# Editing a nanobody against a Rieske domain

The target is a Rieske (2Fe-2S) iron-sulphur domain protein from Actinomycetota.

Target sequence: MPLCRVGELAPGEMRRVVREDGPPLAVYNVDGVFHATDDTCTHARASLTEGDLDGCEVVCPVHMGAFDVRSGEPLCFPVTRALRTYEVAVEDGVVWALDSAPARS

Starting nanobody, numbered sequentially: EVQLVESGGGTVQPGGSLRLSCEVSGTTFIILNMGWDRQAPGKQRELVATIRRSGKKFYADSVKGRFAISRDKDKNTVYLEMNNLKPEDTAVYYCDVFIYDPAVRLGTRSWGQGTQVTVSS

The two are predicted to dock like this:
Amino acid sequence: MPLCRVGELAPGEMRRVVREDGPPLAVYNVDGVFHATDDTCTHARASLTEGDLDGCEVVCPVHMGAFDVRSGEPLCFPVTRALRTYEVAVEDGVVWALDSAPARS
Amino acid sequence: EVQLVESGGGTVQPGGSLRLSCEVSGTTFIILNMGWDRQAPGKQRELVATIRRSGKKFYADSVKGRFAISRDKDKNTVYLEMNNLKPEDTAVYYCDVFIYDPAVRLGTRSWGQGTQVTVSS
Repeated sequence: MPLCRVGELAPGEMRRVVREDGPPLAVYNVDGVFHATDDTCTHARASLTEGDLDGCEVVCPVHMGAFDVRSGEPLCFPVTRALRTYEVAVEDGVVWALDSAPARS
Repeated sequence: EVQLVESGGGTVQPGGSLRLSCEVSGTTFIILNMGWDRQAPGKQRELVATIRRSGKKFYADSVKGRFAISRDKDKNTVYLEMNNLKPEDTAVYYCDVFIYDPAVRLGTRSWGQGTQVTVSS
């Protein structure tokens, strides 16, 4: 699934990617390296890309929980459940999320 | 199980200093965040300071410039150096840790029993 073009997202920026067949994704540029996660915070129904990105840490705007965008690890309370991450490939100037199908519960 | 042992509390005069420590034992899981909360009589528990495994630090506005948090990477121990103490710093200080189990991808928060800090003239 295409997320963005390489030049569309500067280091330190993040972007919400809306899709028709599942919850939105988030793409992050961390010092020139792209990462992808679900955009929805695991604690509350909040958009992570509406929060803050500080290095590799995204801070949820509602209750100030944080995740490492590279691993999905929750970094502090109130978030406790890890965020789903997606492998990223860059091909022909396009950033792709690999195996982005919604998880079955 | 997980055990948190706080030490370093006590009674000091205004302007004094104390150093709190908290040692975490009884877990093989990753300690992602360590820190200190406090609760004064009749008040709600509040965050004082935290430190990430990465070393990134956070402080409450009321203690910035006066308190310093650090952790010993090898001993699972967090410290709080409290300087220029004021009567309003009087509280029970609780060690507060966030431990992550990668097998179930879930973090849990644990607190210690607390250590009393009293600042009085």

All structures and binding outcomes here are computed from modelled interfaces, not measured.

## Round 1

Ile30Lys changes CDR1 of the starting binder, which the model cannot place reliably on the target. The variant is predicted to bind more strongly and becomes the running best. Lys30 forms a salt bridge with target Glu73, and this charge pairing probably helps anchor the loop.

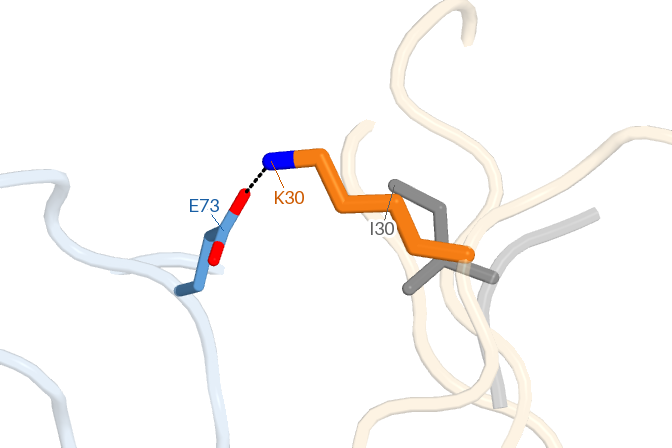
Ile30Lys beside target Glu73, with the old side chain gray, the new one orange and target residues blue. Each close-up shows one of several predicted models, with close polar atoms joined by dashes; the text goes by what most predictions agree on, which may be fewer bonds.

## Round 2

Ser54Tyr replaces a CDR2 serine that has no stable target contact. Predicted binding is judged worse, and the edit is dropped. Tyr54 rests against target Cys56 and Asp68, hydrogen-bonding to the latter. Binder Arg52 and Lys56 gain packing on target Glu57, while Arg52 leaves target Cys76. These contacts do not clearly explain the decline.

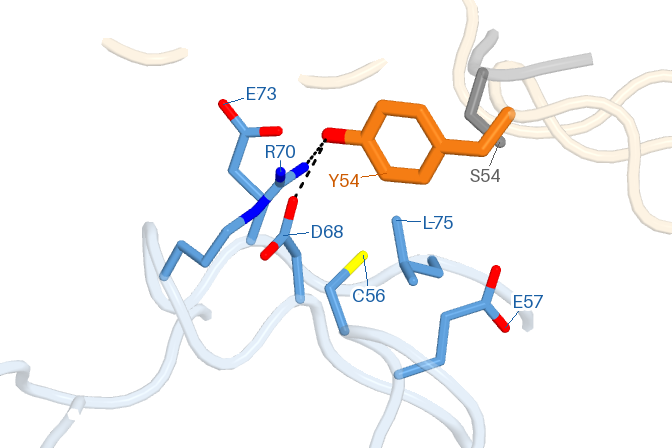
Ser54Tyr with target Cys56, Glu57 and Asp68.

## Round 3

Arg52Tyr, Lys56Phe and Arg109Ile are tried together. In CDR2, Arg52 pairs with target Glu57 and touches Leu75 and Cys76, while Lys56 pairs with target Asp54 and Glu57. In CDR3, Arg109 lies against target Phe77.

The binder is now predicted to bind far less readily, so all three edits are discarded. No reliable pose emerges. Removing positive charges from an acidic patch is a plausible cause, though no edit is isolated.

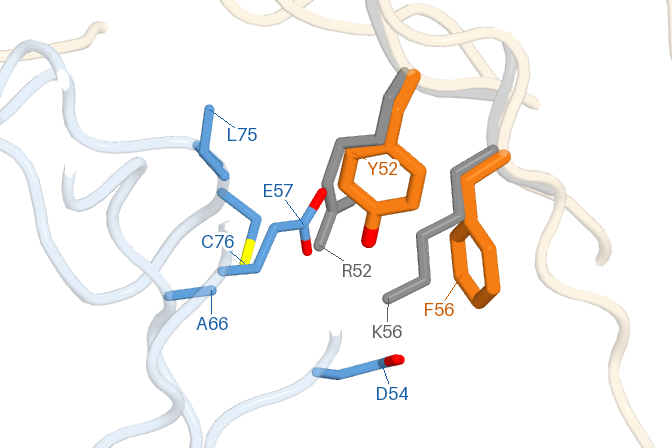
Arg52Tyr and Lys56Phe overlaid on the earlier pose, with target Asp54, Glu57 and Leu75.

## Round 4

Gly107Arg alters a CDR3 glycine whose backbone hydrogen-bonds to that of target Thr80. In the model, the variant performs far worse than the running best, and glycine stays. The binder has no dependable placement, suggesting that this close backbone approach needs glycine's small size or flexibility.

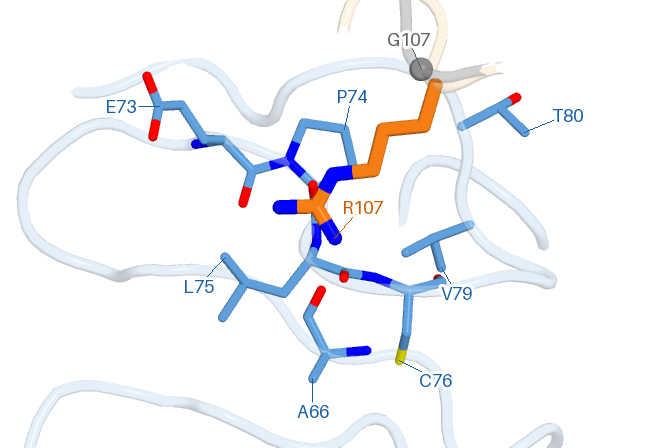
Gly107Arg overlaid on the earlier pose, with target Val79 and Thr80.

## Round 5

Leu32Phe, Lys56Glu and Gly107Phe span all three CDRs. Leu32 touches target Glu73, Lys56 pairs with target Asp54 and Glu57, and Gly107 bonds to the target's Thr80 backbone.

As modelled, the combination severely impairs binding and is rejected. The pose is unresolved. Glu56 could be repelled by the target's acids, and either phenylalanine could crowd the interface.

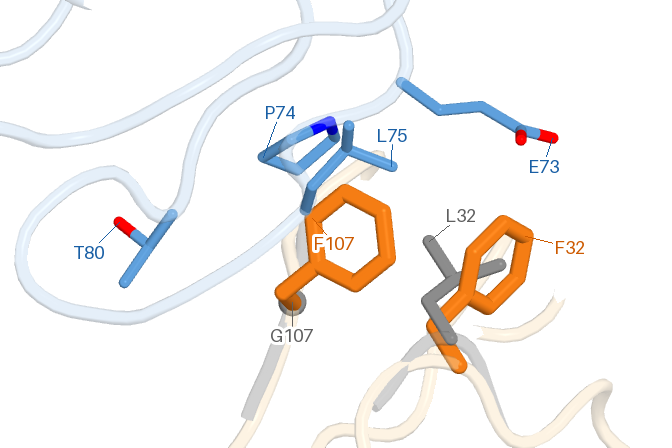
Gly107Phe and Leu32Phe overlaid on the earlier pose, with target Glu73 and Thr80.

## Round 6

Tyr100Asp replaces a CDR3 ring that lies against target Glu73, Pro74 and Ala82. Relative to the running best, the predicted interaction is much weaker, so tyrosine remains. The model finds no convincing pose. Aspartate probably both sacrifices the ring's packing and brings a negative charge near target Glu73.

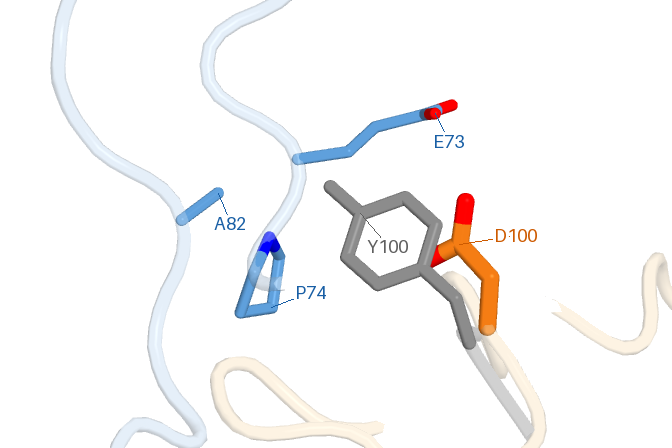
Tyr100Asp overlaid on the earlier pose, with target Glu73, Pro74 and Ala82.

## Round 7

Leu32Asn, Asn33Ser and Arg109Gln come next. Leu32 contacts target Glu73, Asn33 grazes target Leu75, and Arg109 contacts target Phe77. The variant is predicted to bind more strongly than the running best, and all three edits carry forward.

Asn32 hydrogen-bonds to the target's Pro74 backbone and touches Leu75, Ser33 bonds to the target's Leu75 backbone, and Gln109 keeps the Phe77 contact. Binder Ser54 gains a bond to target Glu57, while Arg52 and Leu106 lose packing on target Leu75 and Thr80, respectively. Short polar side chains plausibly suit this exposed backbone, but the edits share the credit.

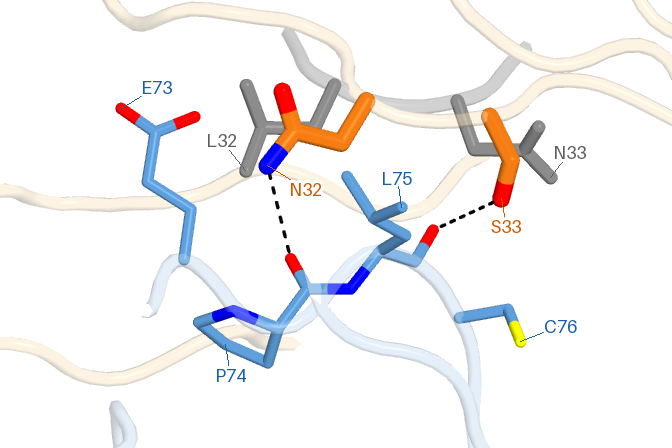
Leu32Asn and Asn33Ser with target Glu73, Pro74 and Leu75.

## Round 8

Asn32Tyr is paired with Arg105Ile. Asn32 engages target Pro74 and Leu75. Arg105, in CDR3, packs and pairs backbones with target Ala82 and bonds to the target's Leu83 backbone. Computed binding is judged far worse, and neither edit is kept.

Tyr32 bonds to target Glu73 instead of Pro74, and Ile105 only skims target Thr80 to Ala82. Binder Lys30 also loses its salt bridge. New packing by binder Phe98 and Leu106 on target Thr80 apparently cannot offset the lost polar anchors.

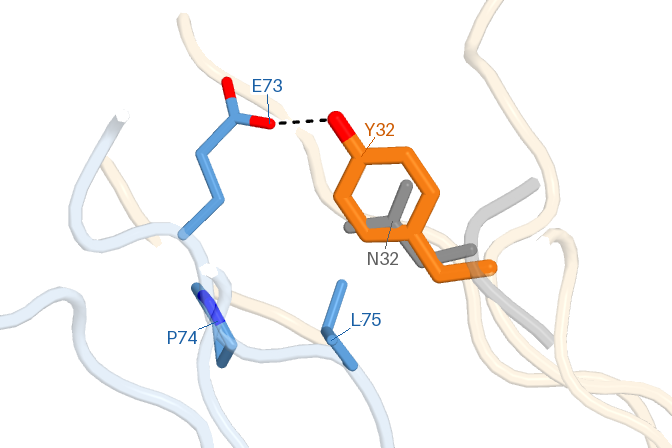
Asn32Tyr with target Glu73, Pro74 and Leu75.

## Round 9

Tyr100Thr exchanges the ring touching target Glu73, Pro74 and Ala82 for a short polar group. The binder is now expected to bind less readily, and the edit is set aside. Thr100 still touches target Glu73 and Pro74 and bonds to the Pro74 backbone, but seems too short to reach Ala82. Binder Ser33 also loses its bond to target Leu75.

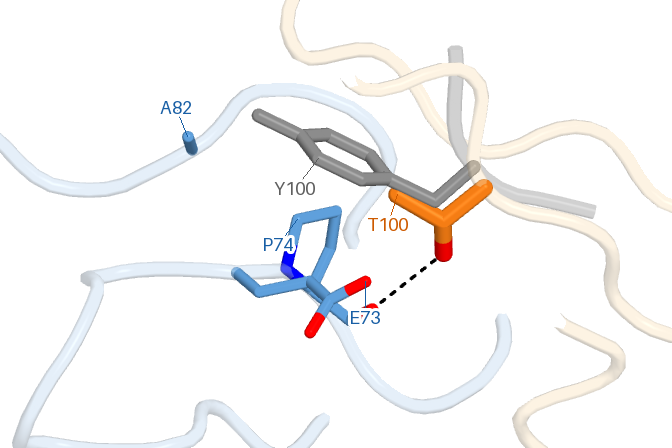
Tyr100Thr with target Glu73, Pro74 and Ala82.

## Round 10

Arg53Lys, Ser54Tyr and Phe58Ile all fall in CDR2. Arg53 pairs with target Glu73, Ser54 bonds to target Glu57, and Phe58 makes no lasting contact. The variant is predicted to outperform the running best and replaces it.

Lys53 preserves the salt bridge, and Ile58 stays clear of the target. Tyr54 covers target Cys56, Glu57 and Asp68 and hydrogen-bonds to Asp68 and Arg70. The same tyrosine lowered predicted binding in round 2, so either its value depends on its surroundings or the accompanying edits supply the gain.

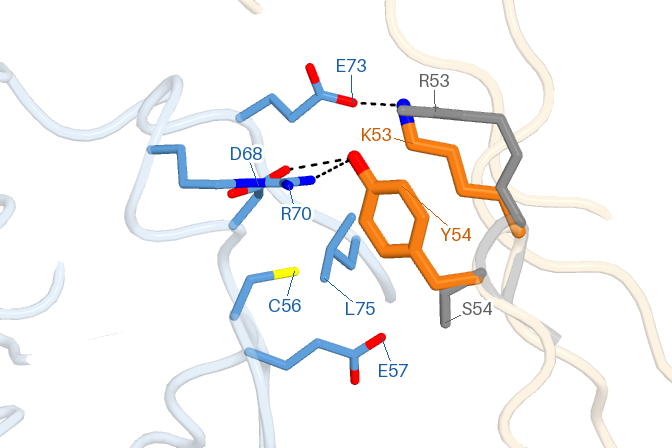
Ser54Tyr and Arg53Lys with target Cys56, Glu57, Asp68, Arg70 and Glu73.

## Round 11

Lys56Met, Phe98Tyr and Tyr100Phe are combined. Lys56 now pairs with target Asp54 alone. Phe98, in CDR3, lies across target Pro74 to Phe77 and Thr80, and Tyr100 touches target Glu73, Pro74 and Ala82. In the model, these edits appear to impair binding, and none is retained.

Met56 loses the salt bridge, Tyr98 trades packing on target Thr80 for a bond to the Val79 backbone, and Phe100 keeps tyrosine's contacts. The missing charge pair may matter, but the effects cannot be separated.

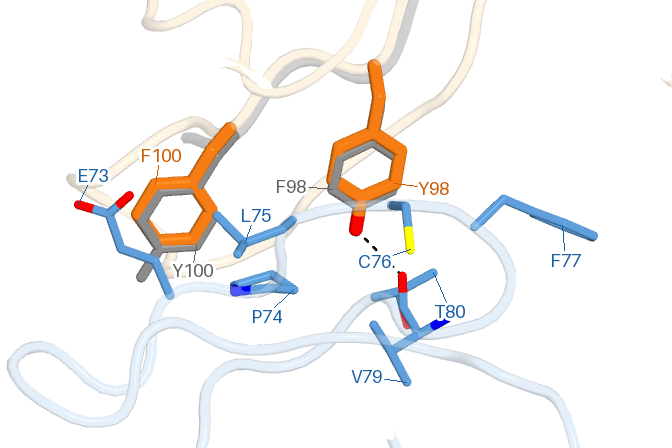
Phe98Tyr and Tyr100Phe with target Glu73 to Phe77, Val79 and Thr80.

## Round 12

Asn32Gly, Tyr100Ser and Arg105Gly shorten three side chains. Asn32 engages target Glu73, Pro74 and Leu75; Tyr100 touches target Glu73, Pro74 and Ala82; Arg105 holds target Ala82 and Leu83. The computed interaction becomes much weaker, so the running best stands.

Gly32 only brushes target Leu75, Ser100 bonds to target Glu73 but misses Ala82, and Gly105 keeps just the backbone bond to target Ala82. Binder Arg52 also takes over target Asp54 from Lys56. Together, the smaller residues probably give up too much packing and hydrogen bonding.

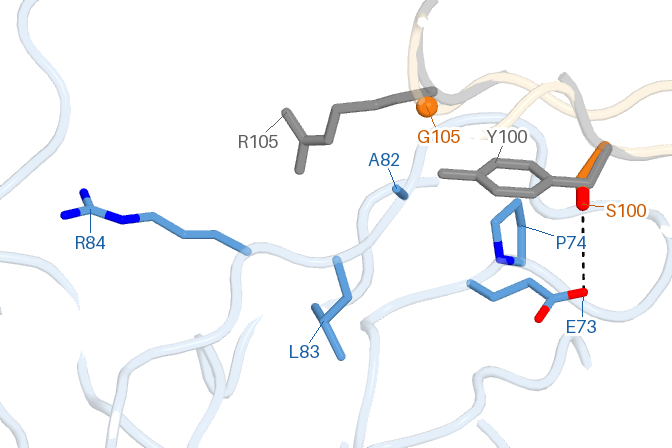
Arg105Gly and Tyr100Ser with target Glu73, Pro74, Ala82 and Leu83.

## Round 13

Ile99Thr and Val104Thr replace two CDR3 residues without persistent target contacts. The variant is predicted to bind more strongly and becomes the running best. Neither threonine contacts the target steadily, although binder Arg52 gains packing on target Glu57 and Ala66. The benefit may be indirect, since local contacts do not explain it.

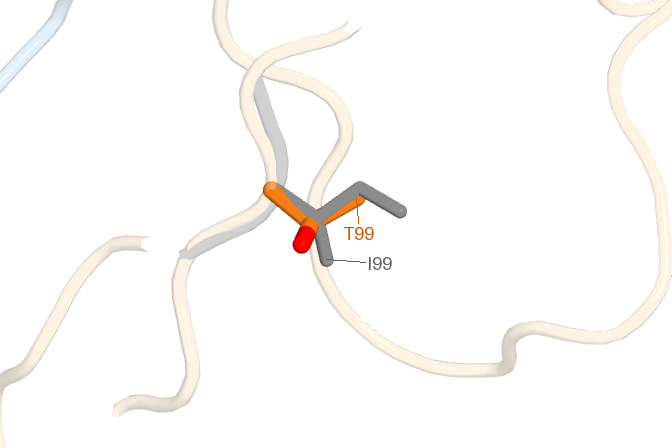
Ile99Thr, with no target residue close enough to draw.

## Round 14

Lys53Ser, Phe98Leu and Tyr100Trp are tried together. Lys53 pairs with target Glu73, Phe98 covers target Pro74 to Phe77 and Thr80, and Tyr100 touches target Glu73, Pro74 and Ala82. Predicted binding is judged far worse, and the edits are dropped. With no trustworthy pose, the cause is uncertain: it could be the lost charge, the reshaped aromatic pair, or both.

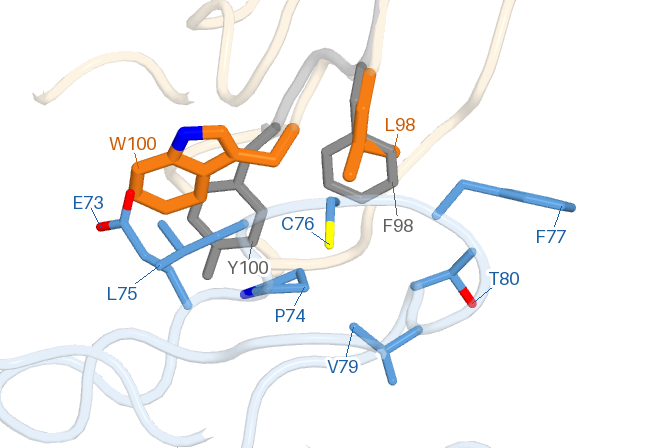
Phe98Leu and Tyr100Trp overlaid on the earlier pose, with target Glu73 to Phe77 and Thr80.

## Round 15

Tyr100Val and Gly107Met change the ring against target Glu73, Pro74 and Ala82 and the glycine bonded to target Thr80. The binder is now expected to bind far less readily, and both edits are discarded. Its placement is uncertain. Valine may cover too little surface, while methionine may obstruct the backbone approach.

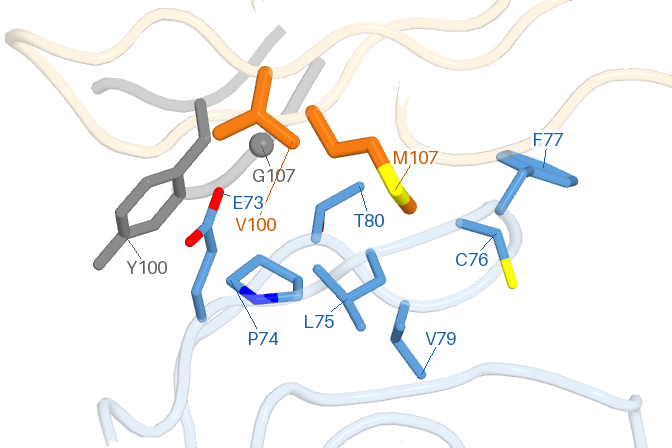
Gly107Met and Tyr100Val with target Glu73, Pro74 and Thr80.

## Round 16

Leu106Arg and Gly107Asp alter CDR3 neighbours that touch target Arg81 and Thr80, respectively. In the model, the variant performs far worse than the running best and is not kept. No settled pose appears. Arg106 could repel target Arg81, and every variant lacking Gly107 has fared similarly.

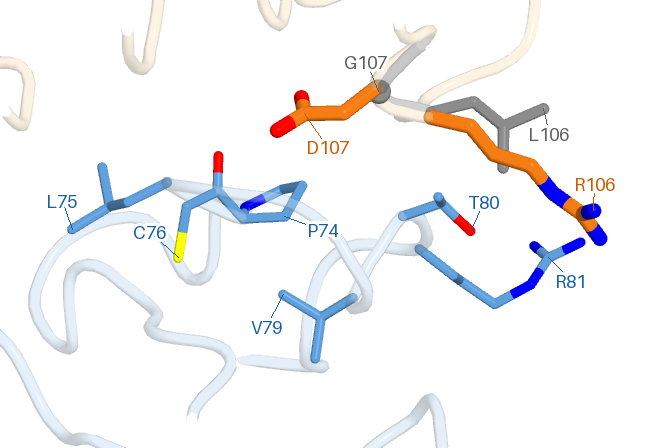
Gly107Asp and Leu106Arg overlaid on the earlier pose, with target Thr80 and Arg81.

## What the target wants

The best design comes from round 13. It has a confidently modelled interface and is predicted to bind far better than the start.

Final sequence: EVQLVESGGGTVQPGGSLRLSCEVSGTTFKINSMGWDRQAPGKQRELVATIRKYGKKIYADSVKGRFAISRDKDKNTVYLEMNNLKPEDTAVYYCDVFTYDPATRLGTQSWGQGTQVTVSS

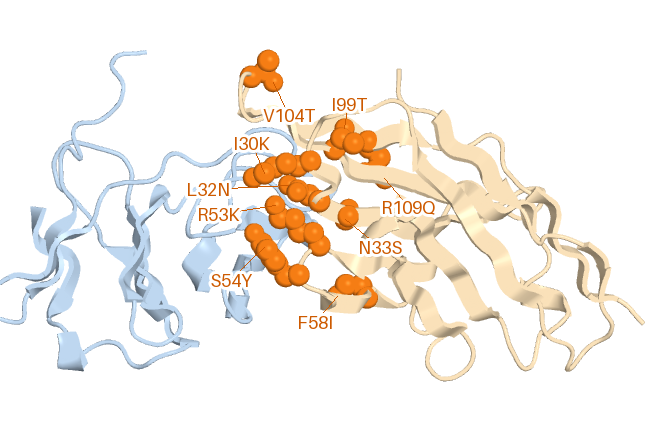
The final complex, with the target pale blue, the binder pale orange and side chains that differ from the start as orange spheres.

The predictions favor positive binder residues facing the target's acids: Lys30 and Lys53 at Glu73, Arg52 at Glu57, and Lys56 at Asp54. They also favor short polar Asn32 and Ser33 against the backbone of target Pro74 and Leu75. Binder Tyr54 fits near target Asp68 and Arg70, but appears only conditionally useful.

In CDR3, they favor aromatic Phe98 and Tyr100 over the target loop around Pro74, with Arg105 and Gly107 pairing backbones with target Ala82 and Thr80. Binder Leu106 and Gln109 add packing on target Arg81 and Phe77.

The clearest things to avoid, each tested alone, are shrinking binder Tyr100 and adding bulk at Gly107. Combined edits also argue against removing the CDR2 positive charges or placing a ring at binder position 32.